The target is a thioredoxin-dependent peroxiredoxin from Halococcus.

Target sequence: MPQVGQTAPAFSLQNQDGESVSLSEFEGQRTVLYFYPKAGTEGCTIEANNFGDAFDEFEQHDAQVLGVSTDSVADLAAFRDDEELPFTLLSDEDGSVAEKYDSAGDGTALRNTFVIGPNGDIEAVYEDVSPGEHAEQVLDDVAAREVA

Starting binder sequence: SAAARAVRKRIRKSKDPKMKKKLRKLLKRVENVDDESAISKIFKQYKAAYKGADKEGLAHWSVLRKAIRAAKRAVKKAAKQ

All structures and binding changes here are computed, not measured.

## Variant 1

Is mutating the binder's alanine 70 to lysine expected to enhance or reduce affinity?

Prediction: Neither, so the starting design remains the current lead. On helix 4, Ala70 rests against target Glu84. Lysine keeps that contact and adds a salt bridge, yet the new charge pair brings no clear gain.

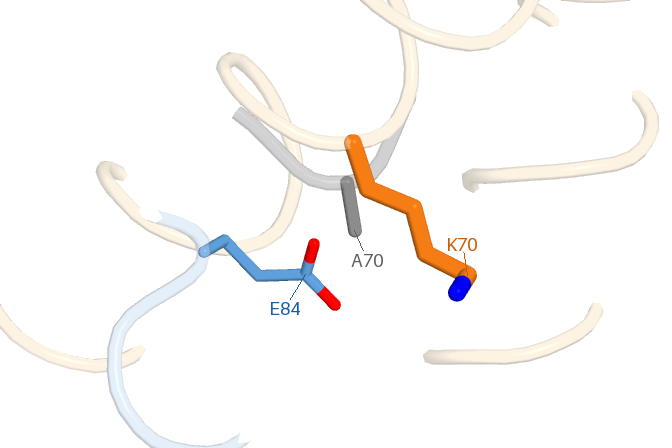
Alanine 70 to lysine beside target Glu84, with the old side chain gray, the new one orange and the target blue. Dashes in these pictures mark polar contacts in a single prediction; the text counts only contacts that most of the models share.

## Variant 2

Would serine 37 to lysine, alanine 49 to lysine and lysine 55 to proline hurt the binder's grip?

Prediction: No, binding should hold steady, and the current lead stays. These positions on helices 3 and 4 make no lasting target contact before or after.

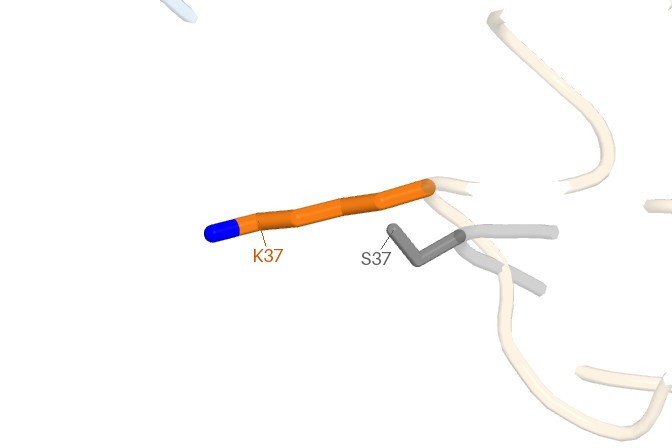
Serine 37 to lysine, with no target residue close enough to draw.

## Variant 3

Do arginine 10 to lysine, alanine 70 to isoleucine and lysine 72 to arginine reduce binding?

Prediction: Yes, modelled binding falls. In the current lead, Arg10 on helix 1 pairs with target Glu84, which Ala70 also touches, and Lys72 pairs with target Asp56. The variant preserves charge but cannot be placed reliably, suggesting that side-chain shape matters too.

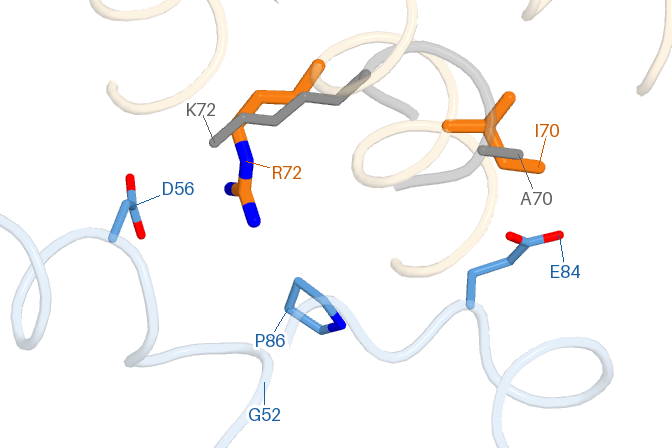
Lysine 72 to arginine and alanine 70 to isoleucine, with target Gly52, Asp56, Glu84 and Pro86.

## Variant 4

Do arginine 65 to alanine, alanine 70 to valine and lysine 72 to aspartate improve complementarity at the interface?

Prediction: No, computed binding worsens greatly, and the binder's placement becomes uncertain. Alanine cannot make Arg65's salt bridge from helix 4 to target Asp53, and aspartate at 72 probably repels target Asp56.

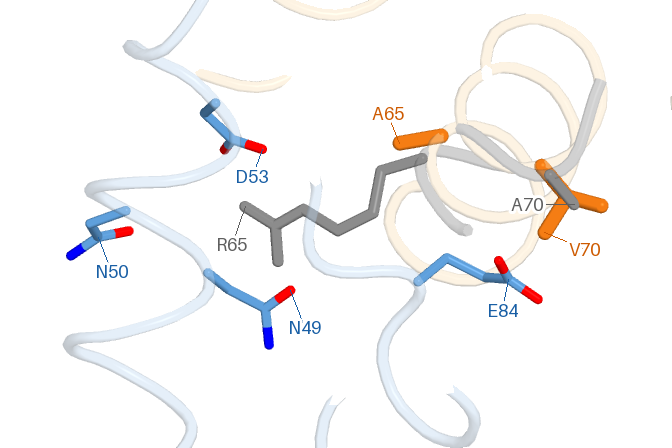
Arginine 65 to alanine and alanine 70 to valine, overlaid on the earlier pose near target Asn49, Asp53 and Glu84.

## Variant 5

Are lysine 47 to arginine, serine 62 to aspartate and alanine 70 to lysine expected to enhance or reduce affinity?

Prediction: They are expected to enhance it, and this becomes the current lead. On helix 3, Arg47 keeps the salt bridge to target Glu57, loses one to Glu136 and gains a hydrogen bond to the Asp53 backbone. Lys70 pairs with target Glu84, while Asp62 brings a like charge near target Glu83. Lys70 alone changed little, so Arg47 may contribute, but its effect is not isolated.

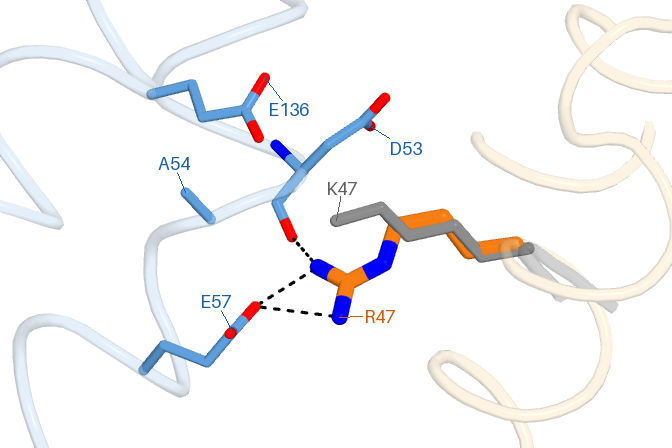
Lysine 47 to arginine, with target Asp53, Ala54, Glu57 and Glu136.

## Variant 6

Would phenylalanine 43 to tyrosine, lysine 44 to histidine and lysine 72 to tyrosine hurt the binder's grip?

Prediction: Yes, predicted binding weakens sharply, with no dependable pose. In the current lead, Phe43 lies against target Asp53, Lys44 hydrogen-bonds to target Gln60 and Lys72 pairs with target Asp56. Removing lysines facing an acidic surface is a plausible cause.

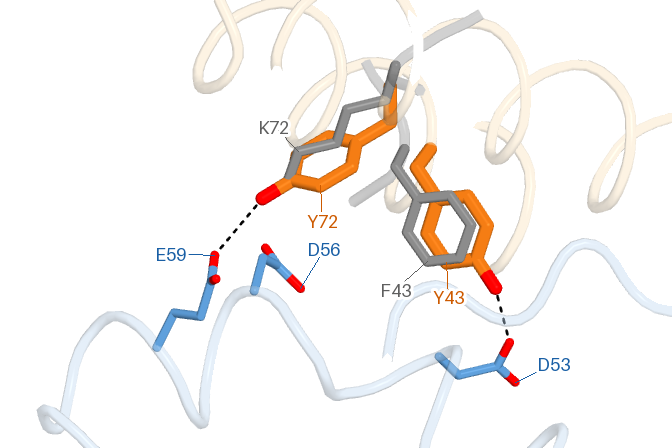
Lysine 72 and phenylalanine 43 each to tyrosine, with target Asp53, Asp56 and Glu59.

## Variant 7

Do lysine 44 to tyrosine, lysine 66 to asparagine and arginine 73 to aspartate reduce binding?

Prediction: Yes, modelled binding drops steeply, leaving the new contacts uncertain. The binder's Lys66 and Arg73, on helix 4, form salt bridges to target Glu83 and Glu84 respectively. Neutralizing one and reversing the other probably breaks both.

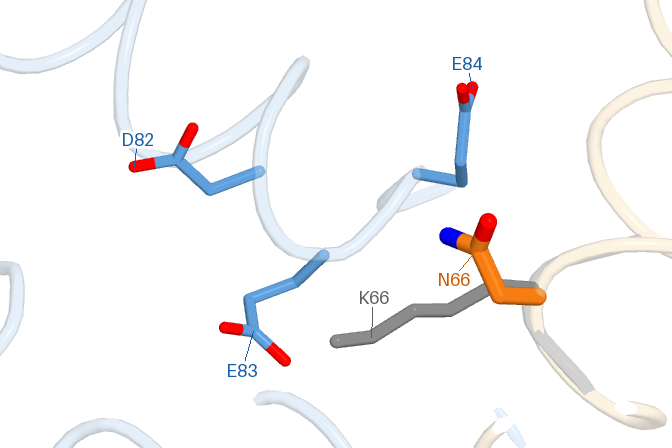
Lysine 66 to asparagine, overlaid on the earlier pose near target Asp82, Glu83 and Glu84.

## Variant 8

Does alanine 59 to lysine improve complementarity at the interface?

Prediction: No, computed binding is about the same, and the mutation is not kept. Neither residue engages the target steadily from this spot on helix 4. Extra positive charge seems of little use without a partner.

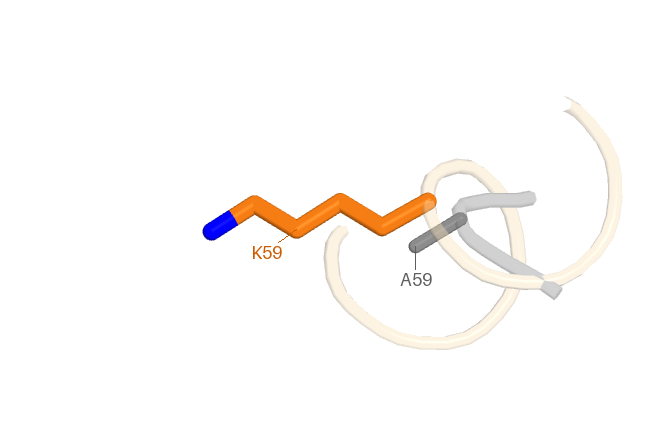
Alanine 59 to lysine, with no target residue close enough to draw.

## Variant 9

Is arginine 65 to isoleucine expected to enhance or reduce affinity?

Prediction: It is expected to reduce it greatly. Arg65 lies against target Asn49 and pairs with target Asp53. Short, branched, uncharged isoleucine cannot replace that salt bridge, which may explain why no reliable complex emerges.

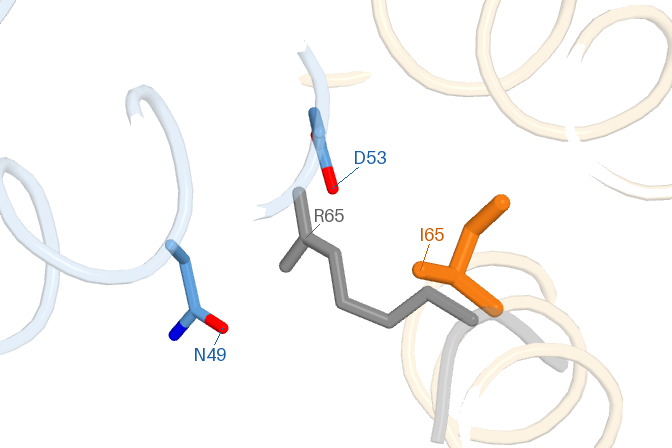
Arginine 65 to isoleucine, overlaid on the earlier pose near target Asn49 and Asp53.

## Variant 10

Would arginine 10 to tyrosine hurt the binder's grip?

Prediction: No, predicted binding improves, and Tyr10 joins the current lead. A hydrogen bond replaces the salt bridge to target Glu84. The binder's Lys70 and Arg73 already pair with that glutamate, so a neutral donor may suit it better than another positive charge.

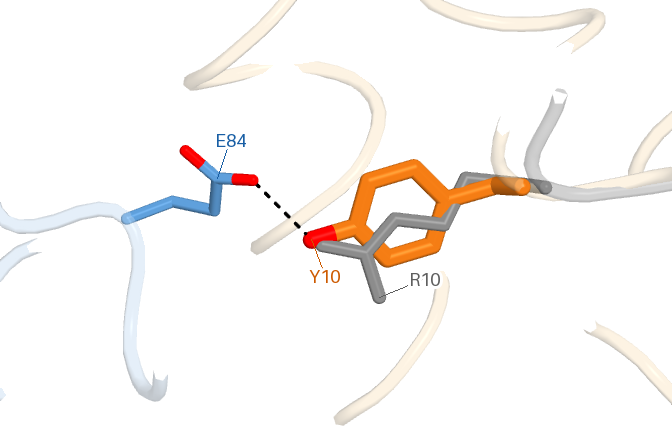
Arginine 10 to tyrosine, with target Glu84.

## Variant 11

Do serine 37 to arginine, lysine 70 to alanine and arginine 73 to lysine reduce binding?

Prediction: Yes, modelled binding declines. Ala70 still touches target Glu84, but positions 70 and 73 both lose their salt bridges to it, the likely cost. Lys73 sits near the target's positive Arg80, and Arg37 finds no steady partner.

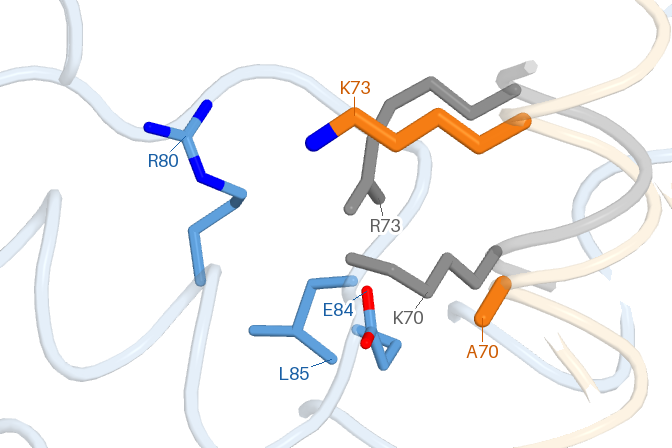
Arginine 73 to lysine and lysine 70 to alanine, with target Arg80, Glu84 and Leu85.

## Variant 12

Do tryptophan 61 to asparagine, lysine 66 to arginine and arginine 69 to tyrosine improve complementarity at the interface?

Prediction: No, computed binding is far worse, and the pose is unresolved. Trp61 only grazes target Asp53, whereas Arg69, also on helix 4, forms a salt bridge to it and hydrogen-bonds to target Asn49 and the Glu83 backbone. Tyrosine probably cannot reproduce that network, though the other mutations may share the blame.

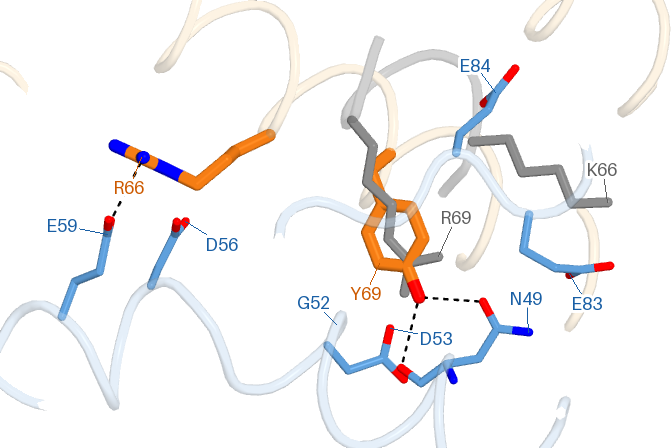
Arginine 69 to tyrosine and lysine 66 to arginine, with target residues including Asn49, Asp53, Glu83 and Glu84.

## Variant 13

Are phenylalanine 43 to methionine, arginine 47 to glutamine and arginine 73 to glutamate expected to enhance or reduce affinity?

Prediction: A large reduction is expected, with no trustworthy placement. The variant removes the ring against target Asp53 and the charge paired with target Glu57, and it probably sets an acid against target Glu84.

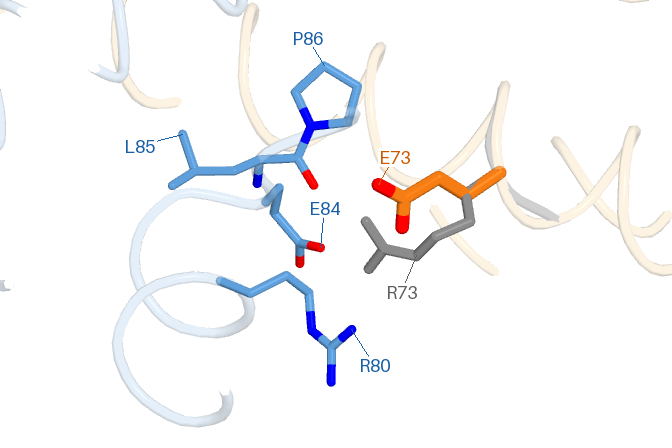
Arginine 73 to glutamate, overlaid on the earlier pose near target Arg80, Glu84, Leu85 and Pro86.

## Variant 14

Would lysine 22 to isoleucine, asparagine 32 to lysine and leucine 58 to glutamate hurt the binder's grip?

Prediction: No, predicted binding improves, making this the current lead. The sites, on helix 2, a loop and helix 4, have no steady target contact before or after. Elsewhere, the binder's Lys51 gains a hydrogen bond to target Asn50 and a salt bridge to target Asp53, to which binder Trp61 now hydrogen-bonds. The benefit seems indirect, and the contacts do not reveal which mutation causes it.

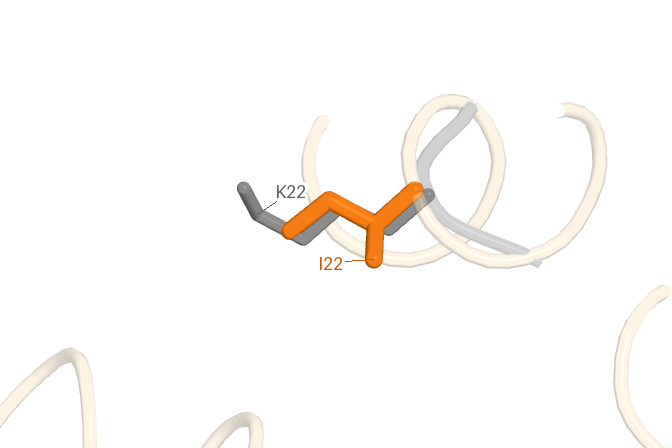
Lysine 22 to isoleucine, with no target residue close enough to draw.

## Variant 15

Does lysine 66 to serine reduce binding?

Prediction: Yes, modelled binding falls sharply, and the binder has no clear pose. Lys66 pairs with target Glu83, lies along it and Glu84, and hydrogen-bonds to the target's Asp82 backbone. Serine is uncharged and probably too short to substitute.

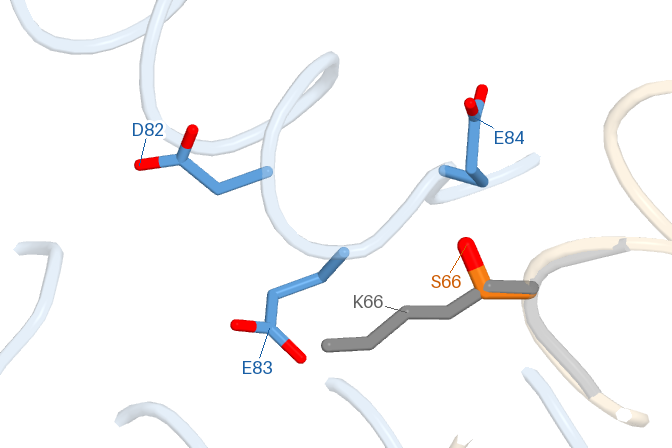
Lysine 66 to serine, overlaid on the earlier pose near target Asp82, Glu83 and Glu84.

## Variant 16

Do arginine 47 to isoleucine, arginine 65 to glycine and lysine 66 to histidine improve complementarity at the interface?

Prediction: No, computed binding is much worse, and the new contacts cannot be assigned. Target Glu57, Asp53 and Glu83 each lose a positive partner, and glycine may also loosen helix 4.

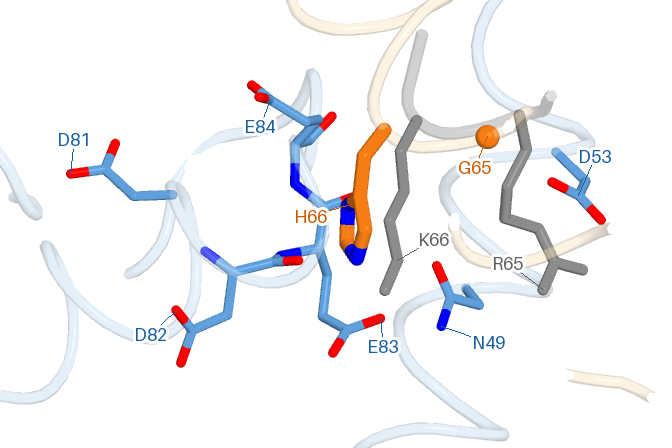
Lysine 66 to histidine and arginine 65 to glycine, overlaid on the earlier pose near target Asn49, Asp53 and Asp81 through Glu84.

## Variant 17

Are tyrosine 10 to lysine, arginine 69 to tryptophan and lysine 70 to histidine expected to enhance or reduce affinity?

Prediction: They are expected to reduce it severely, with no convincing pose. All three replaced residues touch target Glu84, and bulky tryptophan is unlikely to preserve Arg69's polar network.

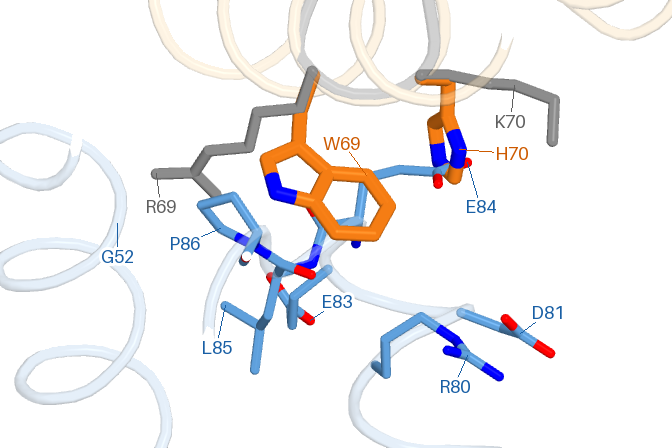
Arginine 69 to tryptophan and lysine 70 to histidine, with target residues including Gly52, Glu83 and Glu84.

## Variant 18

Would arginine 47 to glycine hurt the binder's grip?

Prediction: Yes, predicted binding weakens greatly, and the placement becomes doubtful. Glycine has no side chain to reach target Glu57 or the Asp53 backbone, and it may destabilize helix 3.

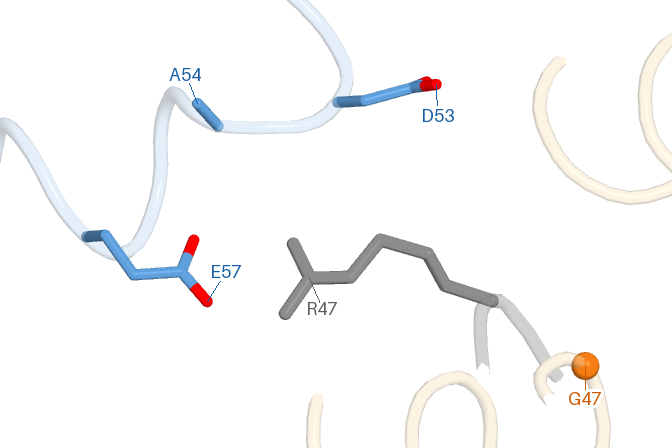
Arginine 47 to glycine, overlaid on the earlier pose near target Asp53, Ala54 and Glu57.

## The final design

Variant 14 is the best overall, with a confidently modelled interface and far better predicted binding than the start. It combines the mutations of variants 5, 10 and 14.

Final binder sequence: SAAARAVRKYIRKSKDPKMKKILRKLLKRVEKVDDESAISKIFKQYRAAYKGADKEGEAHWDVLRKAIRKAKRAVKKAAKQ

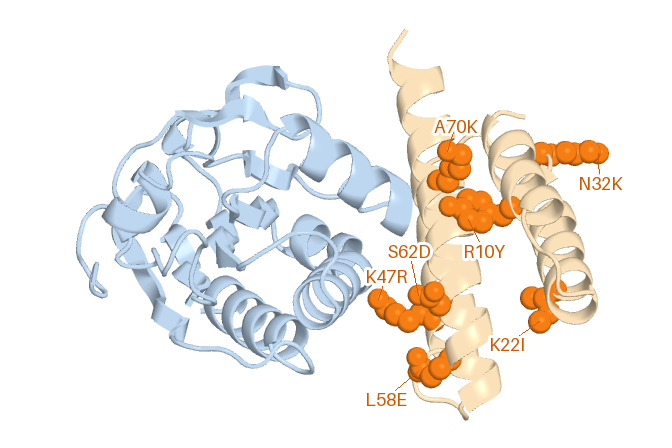
The final complex, with the target pale blue, the binder pale orange and side chains that differ from the start as orange spheres.

The predictions favor long, positive side chains on helices 3 and 4, aimed at the target's Asp53, Asp56, Glu57, Glu83 and Glu84. Single mutations give the clearest support to the binder's Arg47, Arg65 and Lys66. Its Arg69, Lys72 and Arg73 also appear important, though they change only alongside other residues.

Around target Glu84, the predictions prefer tyrosine to arginine at binder position 10, with Lys70 and Arg73 supplying charge. Around target Asp53, the favored design places the rings of Phe43 and Trp61 and the charge of Lys51. The predictions argue against short, uncharged or acidic replacements at the salt-bridging positions on helices 3 and 4, and show no consistent gain from adding positive charge away from the interface.